# Design review: a minibinder for GldH

The target is the gliding motility-associated lipoprotein GldH from Porphyromonas.

Target sequence: MRRIPRQVHRLLLLLLFLTLAMGCRGAREEGTYYAFQELTDGVWKQNMAVRFQLLFTSRASLHQIQIALRMDNRMEQMNLSLKAELQRNGYTYYTDTLRFHLADQPERWLRPGVLFHEYQAGLARALKMPYTGLFELRLTTLDERPLTGITAVGLRMKERP

Starting minibinder: DELKELVKIYIKVFKKYLKEGVKKGNREFYIRIYKIHTKFLKEFLEENFSEEEKEELMKEFFQ

Every structure and change in binding described here is computed rather than measured.

## Binder helices 1 and 3 and their neighbors

Round 1 makes K15L and Y17H in the binder. Lys15 grazes target Thr132, while Tyr17 rests on Leu18, Ala21 and Met22 of the target's helix. Predicted affinity falls far below that of the parent, the best design so far. No reliable bound structure emerges. Histidine may cover this nonpolar patch poorly, though either substitution could be responsible.

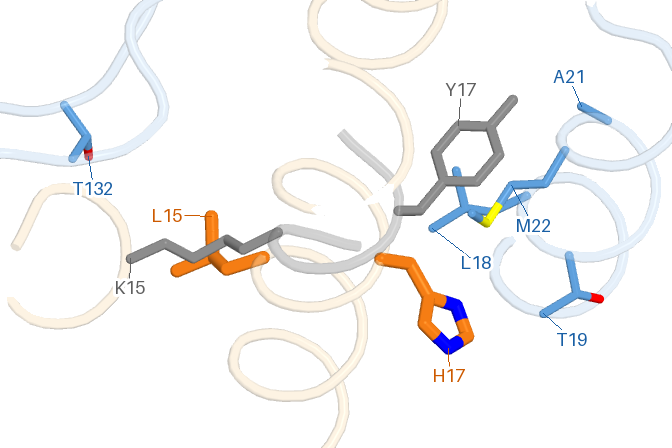
Y17H and K15L with target Leu18, Ala21, Met22 and Thr132; old side chains are gray, new ones orange and target residues blue. Only one of the repeated predictions is pictured each time, with dashes for its possible hydrogen bonds; some don't hold up in repeat predictions, and the text doesn't count them.

Round 2 pairs V22F with F62H. Val22 touches target Thr57; Phe62 lies against target Arg88 and hydrogen-bonds through its backbone to target Thr132. The pair renders the modelled binder far less sticky. Phe22 reaches target Leu55 and His62 hydrogen-bonds to Arg88, but binder Arg27 loses its bond to the Leu55 backbone. Crowding at position 22 is one possible cause.

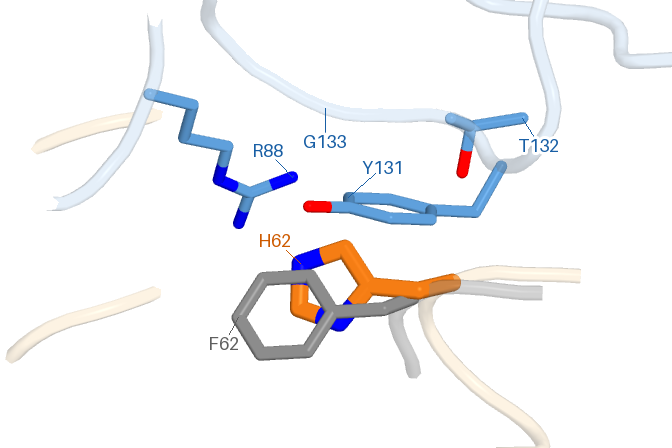
F62H with target Arg88, Tyr131 and Thr132.

Round 3 changes that same phenylalanine alone, with F62Y. Set against the parent, the variant is indistinguishable in predicted binding. Tyr62 adds contact with target Tyr131 and keeps the Thr132 bonds, suggesting that the backbone matters more here than the side chain.

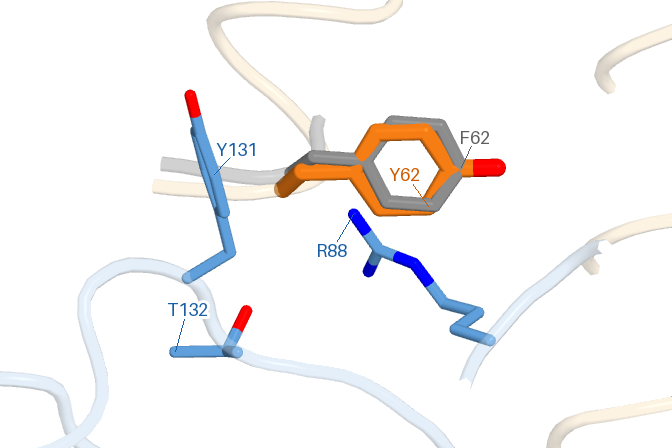
F62Y with target Arg88, Tyr131 and Thr132.

Round 4 combines F14S, Y30F and N48M. Phe14 sits on target Leu18, Tyr30 brushes target Leu55, and Asn48 hydrogen-bonds to target Gln7. The mutant should bind less avidly than the parent. Phe30 now meets target Ala21, Met22 and Arg25, but Ser14 hardly reaches Leu18 and Met48 drops the hydrogen bond. Those losses plausibly outweigh the gain.

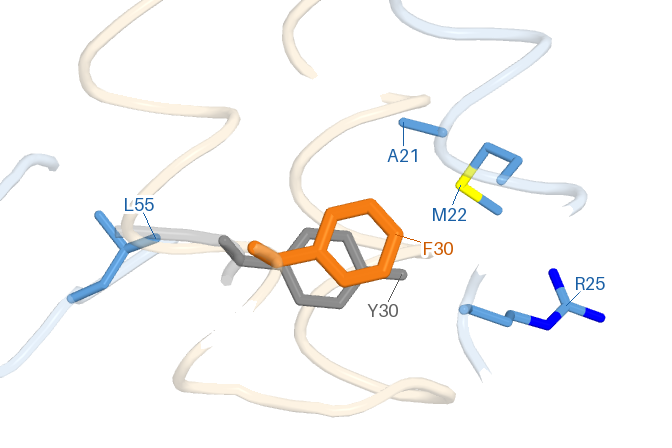
Y30F with target Ala21, Met22, Arg25 and Leu55.

## Binder helix 2 and the target's strands and helix

Round 5 introduces K19R and R27Q. Lys19 touches target Thr57; Arg27 lies on target Tyr33 and Met157 and bonds to the backbone of target Leu55. Relative to the parent, predicted binding improves, and both substitutions carry forward. Arg19 hydrogen-bonds to target Thr57 and Ser61 and forms a salt bridge with target Glu159. Gln27 keeps the backbone bond and contacts Tyr33 and Leu55. Arginine's reach and multiple donors offer a likely explanation, although neither change is tested alone.

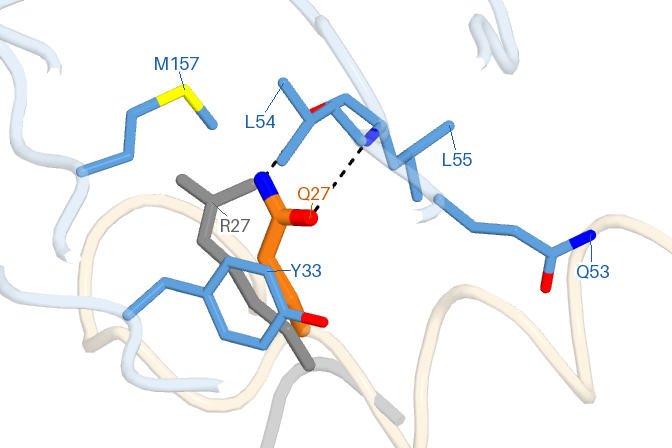
R27Q with target Tyr33, Leu55 and Met157.

Round 6 makes K35L, H37L and F44N. Lys35 bonds to target Gln53 and touches target Leu134. On the target's helix, His37 covers Leu14 and Leu18, and Phe44 covers Gln7 and Leu11. Computed affinity is greatly diminished, and the binder finds no convincing placement. Losing the histidine, or putting polar asparagine beside Leu11, may be to blame.

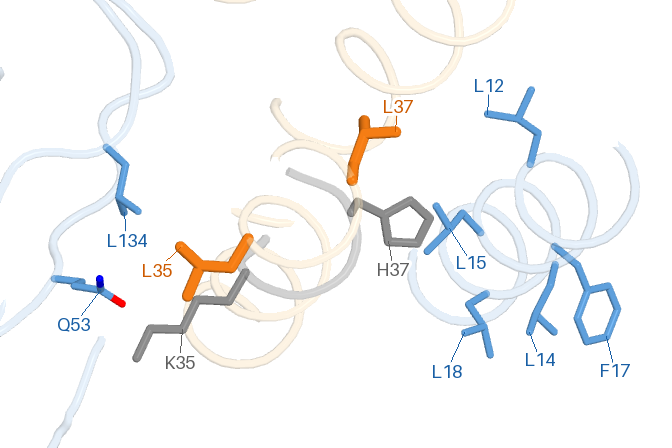
K35L and H37L with target Leu14, Leu18, Gln53 and Leu134.

Round 7 brings V22S, G25N and Y34L. Val22 contacts target Leu55 and Thr57, Gly25 skims the target loop around Gly31, and Tyr34 spans target Leu55, Gly133 and Leu134. Together they leave the binder much less sticky in the prediction, with no dependable binding mode. Smaller side chains may leave Leu55 poorly covered, or the binder's loop may need glycine's flexibility.

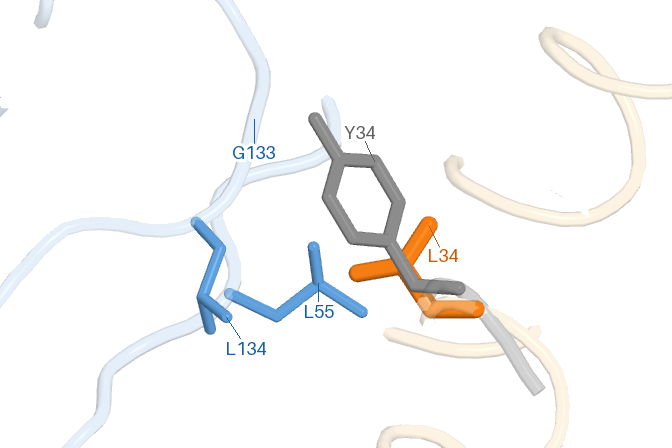
Y34L, laid onto the parent's pose, with target Leu55, Gly133 and Leu134.

Round 8 tries K15Y and H37E, replacing the lysine near target Thr132 and the histidine on target Leu14 and Leu18. The variant's predicted binding proves far inferior to the parent's. Tyr15 hydrogen-bonds to Thr132, but binder Phe62 loses one of its bonds there. Glu37 only grazes target Leu14 and Phe17, a greasy surface that probably suits a carboxylate badly.

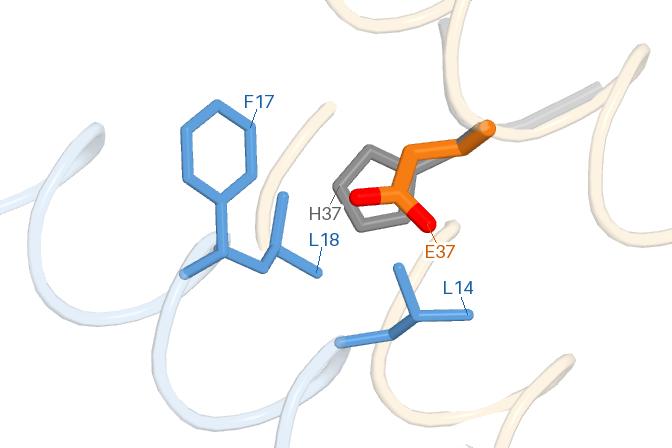
H37E with target Leu14, Phe17 and Leu18.

Round 9 applies L18N, N26S and I33Y, all at light contacts: binder Leu18 with target Leu55 and Thr57, Asn26 with target Arg25 and Gly26, and Ile33 with target Leu18. This mutant should bind less avidly. Asn18 stays marginal, Ser26 loses touch, and Tyr33 reaches target Ala21. These contacts do not explain the decline.

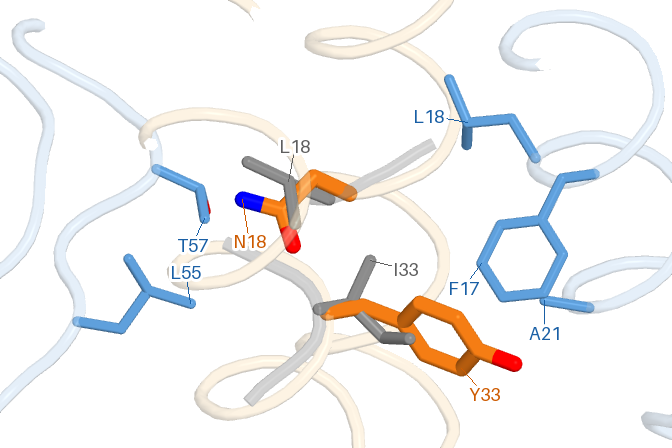
I33Y and L18N with target Leu18, Ala21, Leu55 and Thr57.

## The edges of the interface

Round 10 tests F44L, replacing the ring on target Gln7 and Leu11. Predicted binding persists essentially unchanged. Leu44 shifts to target Val8, while binder Glu47 loses its salt bridge to target Arg10 and binder Asn48 lets go of Gln7. Neither the ring nor these polar links appears essential.

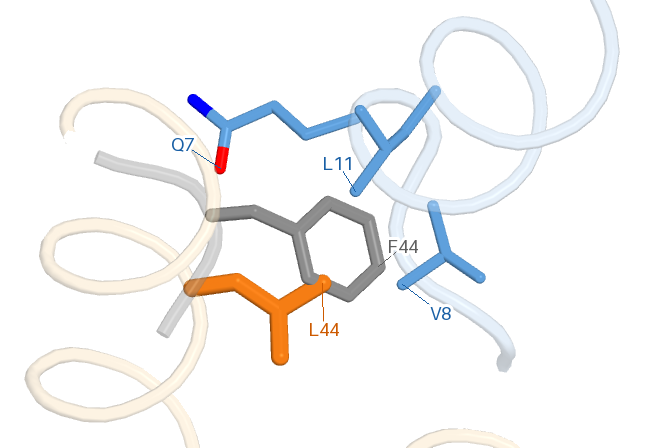
F44L with target Gln7, Val8 and Leu11.

Round 11 combines Y10V, K35I and F62V. Tyr10 lies on target Leu11 and Leu15, Lys35 on target Gln53 and Leu134, and Phe62 on target Arg88 and Thr132. Modelled affinity is retained, and the parent stays. Val10 loses steady contact, Ile35 keeps only Leu134, and Val62 touches target Tyr131 while preserving the backbone bonds. All three original side chains seem replaceable, unless opposing effects cancel.

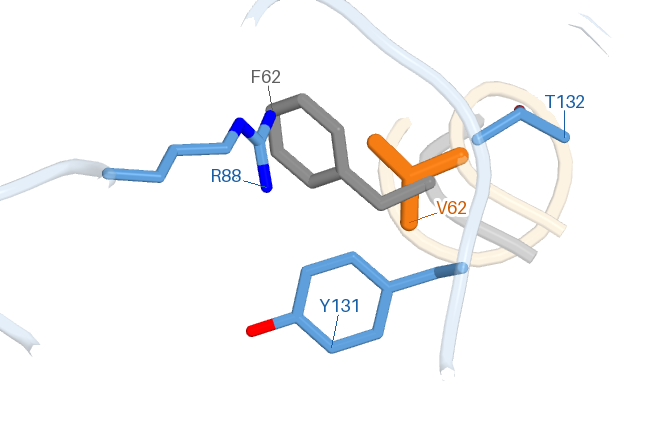
F62V with target Arg88, Tyr131 and Thr132.

Round 12 makes K24E, where the lysine sits near the like charge of target Arg25. The modelled binder is no more or less sticky. Glu24 merely brushes target Arg28, Glu29 and Gly31 and forms no salt bridge, so charge here probably counts for little.

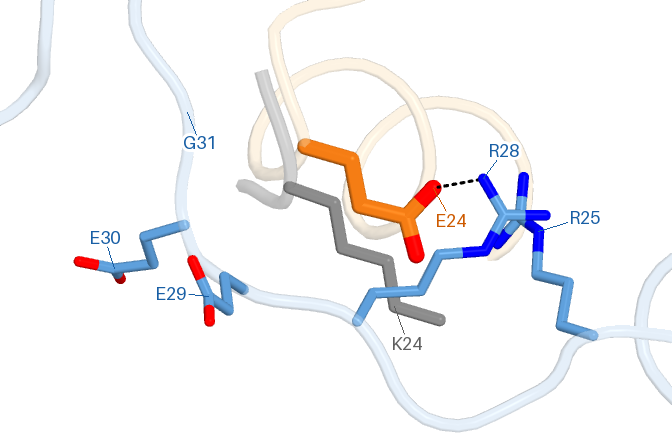
K24E with target Arg25, Arg28, Glu29 and Gly31.

Round 13 joins I33Q, E55K and F62Y. Ile33 grazes target Leu18, Glu55 has no stable target contact, and Phe62 meets target Arg88 and Thr132. Against the parent, predicted binding is superior, and all three are kept. Neither Gln33 nor Lys55 holds a steady contact, and Tyr62 retains only the backbone bonds. Binder Tyr10 and Val13 gain target Leu18, but they also do so in round 12 without benefit, so the cause is unclear.

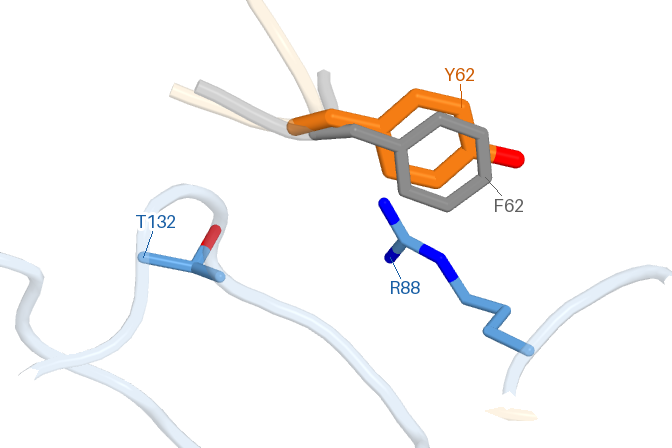
F62Y with target Arg88 and Thr132.

## The surface around target Tyr33 and the target's helix

Round 14 makes L18V, Q27W and E60I. Binder Leu18 skims target Leu55 and Thr57, Gln27 contacts target Tyr33 and Leu55 and bonds to the latter's backbone, and Glu60 has no lasting target contact. The mutant should bind more avidly, and it becomes the parent. Trp27 spreads over target Thr32, Tyr33, Leu55 and Met157. With Val18 still marginal and Ile60 out of contact, the broad indole on this largely nonpolar surface is the likeliest contributor.

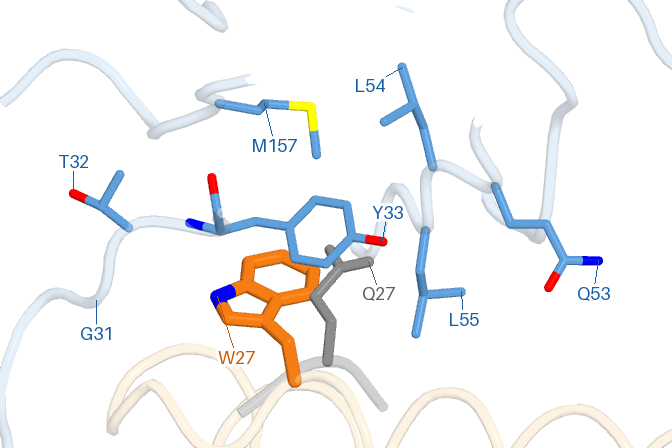
Q27W with target Thr32, Tyr33, Leu55 and Met157.

Round 15 tests F44A alone, at the ring on target Gln7 and Leu11. Predicted binding improves, and the alanine carries forward. Ala44 still touches both residues, while binder Leu3, Leu6 and Val7 gain target Pro5, Ile4 and Val8, respectively, at the cost of some other helix 1 contacts. A small nonpolar side chain may let the target's helix settle more comfortably.

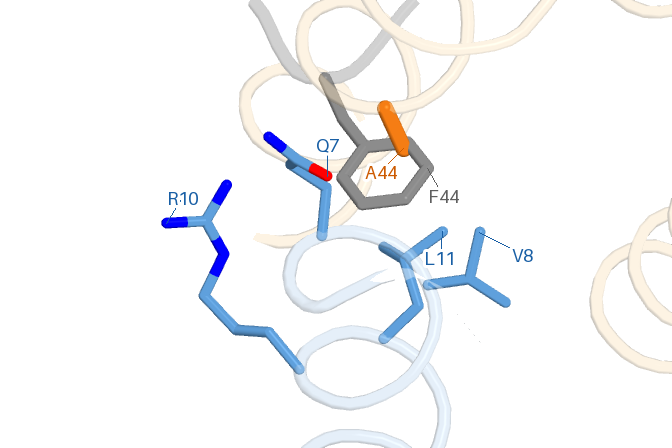
F44A with target Gln7, Val8, Arg10 and Leu11.

Round 16 pairs K15H with Y17T. Lys15 grazes target Thr132; Tyr17 now covers target Leu15, Leu18, Thr19 and Met22 and hydrogen-bonds to Thr19. Computed affinity drops below the parent's. His15 remains peripheral, while Thr17 loses Leu15, Met22 and the hydrogen bond. Threonine is probably too short to span this patch.

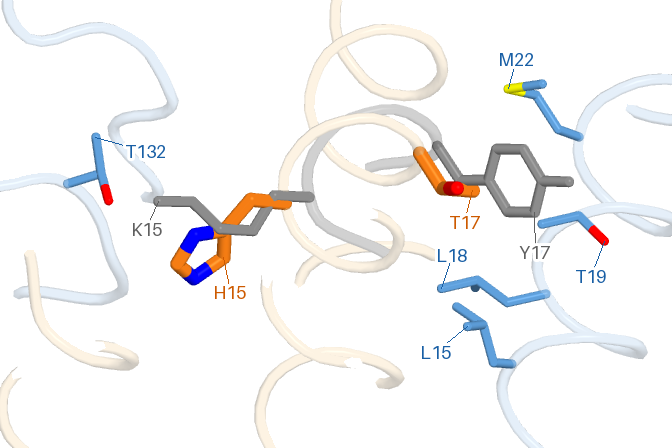
Y17T and K15H with target Leu15, Leu18, Thr19, Met22 and Thr132.

Round 17 makes Y17L, R19K and W27Q. Tyr17 holds the same helical patch, Arg19 bonds to target Thr57 and Glu159, and Trp27 covers the surface around target Tyr33 and bonds to the backbone of target Thr32. The trio renders the binder less sticky in the model. Leu17 keeps the packing without the hydrogen bond, Lys19 loses both polar links, and Gln27 gives up target Thr32 and Met157 while regaining the bond to target Leu55. Each loss may contribute.

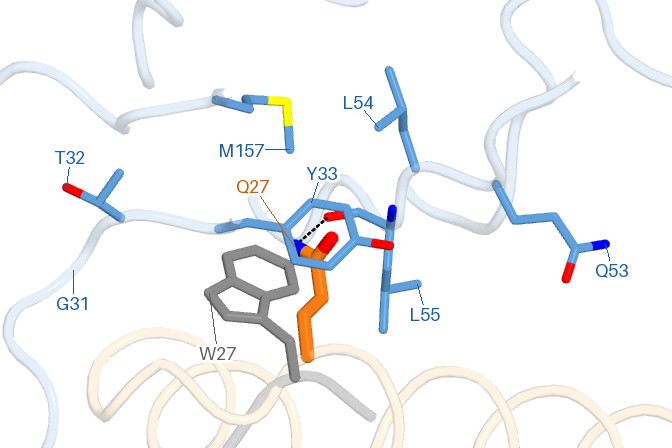
W27Q with target Thr32, Tyr33, Leu55 and Met157.

## The interface as a whole

The best design comes from round 15 and carries L18V, K19R, R27W, I33Q, F44A, E55K, E60I and F62Y. Its interface is modelled with confidence, and it is predicted to bind far better than the start.

Final sequence: DELKELVKIYIKVFKKYVREGVKKGNWEFYIRQYKIHTKFLKEALEENFSEEEKKELMKIFYQ

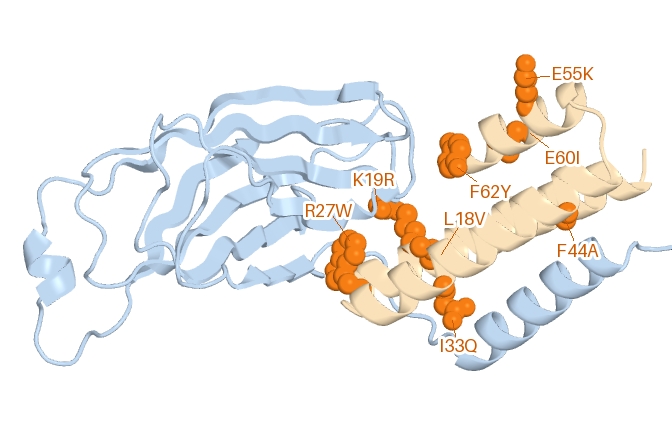
The final complex, with the target pale blue, the binder pale orange and side chains that differ from the start as orange spheres.

The predictions favor a binder that covers the target's leucine-rich helix and its strand surface together. Along the helix, they favor binder Tyr17 for its breadth and hydroxyl, Phe14 on target Leu18, His37 on target Leu14, and a small nonpolar residue at 44, the only gain traced to a single substitution. On the strands and nearby loops, they favor a large aromatic at 27, Tyr34 over target Leu55 and Leu134, a compact valine at 22, and arginine at 19 to reach target Thr57 and Glu159. Position 62 bonds through its backbone and accepts phenylalanine, tyrosine or valine, while charge at 24 seems to matter little.

The predictions disfavor smaller side chains at 14, 17 and 34, an acid at 37, and either a bulky or a polar residue at 22. Variants replacing Lys15 also fare poorly. All these cautions come from combined substitutions, so the blame on any one position remains an inference.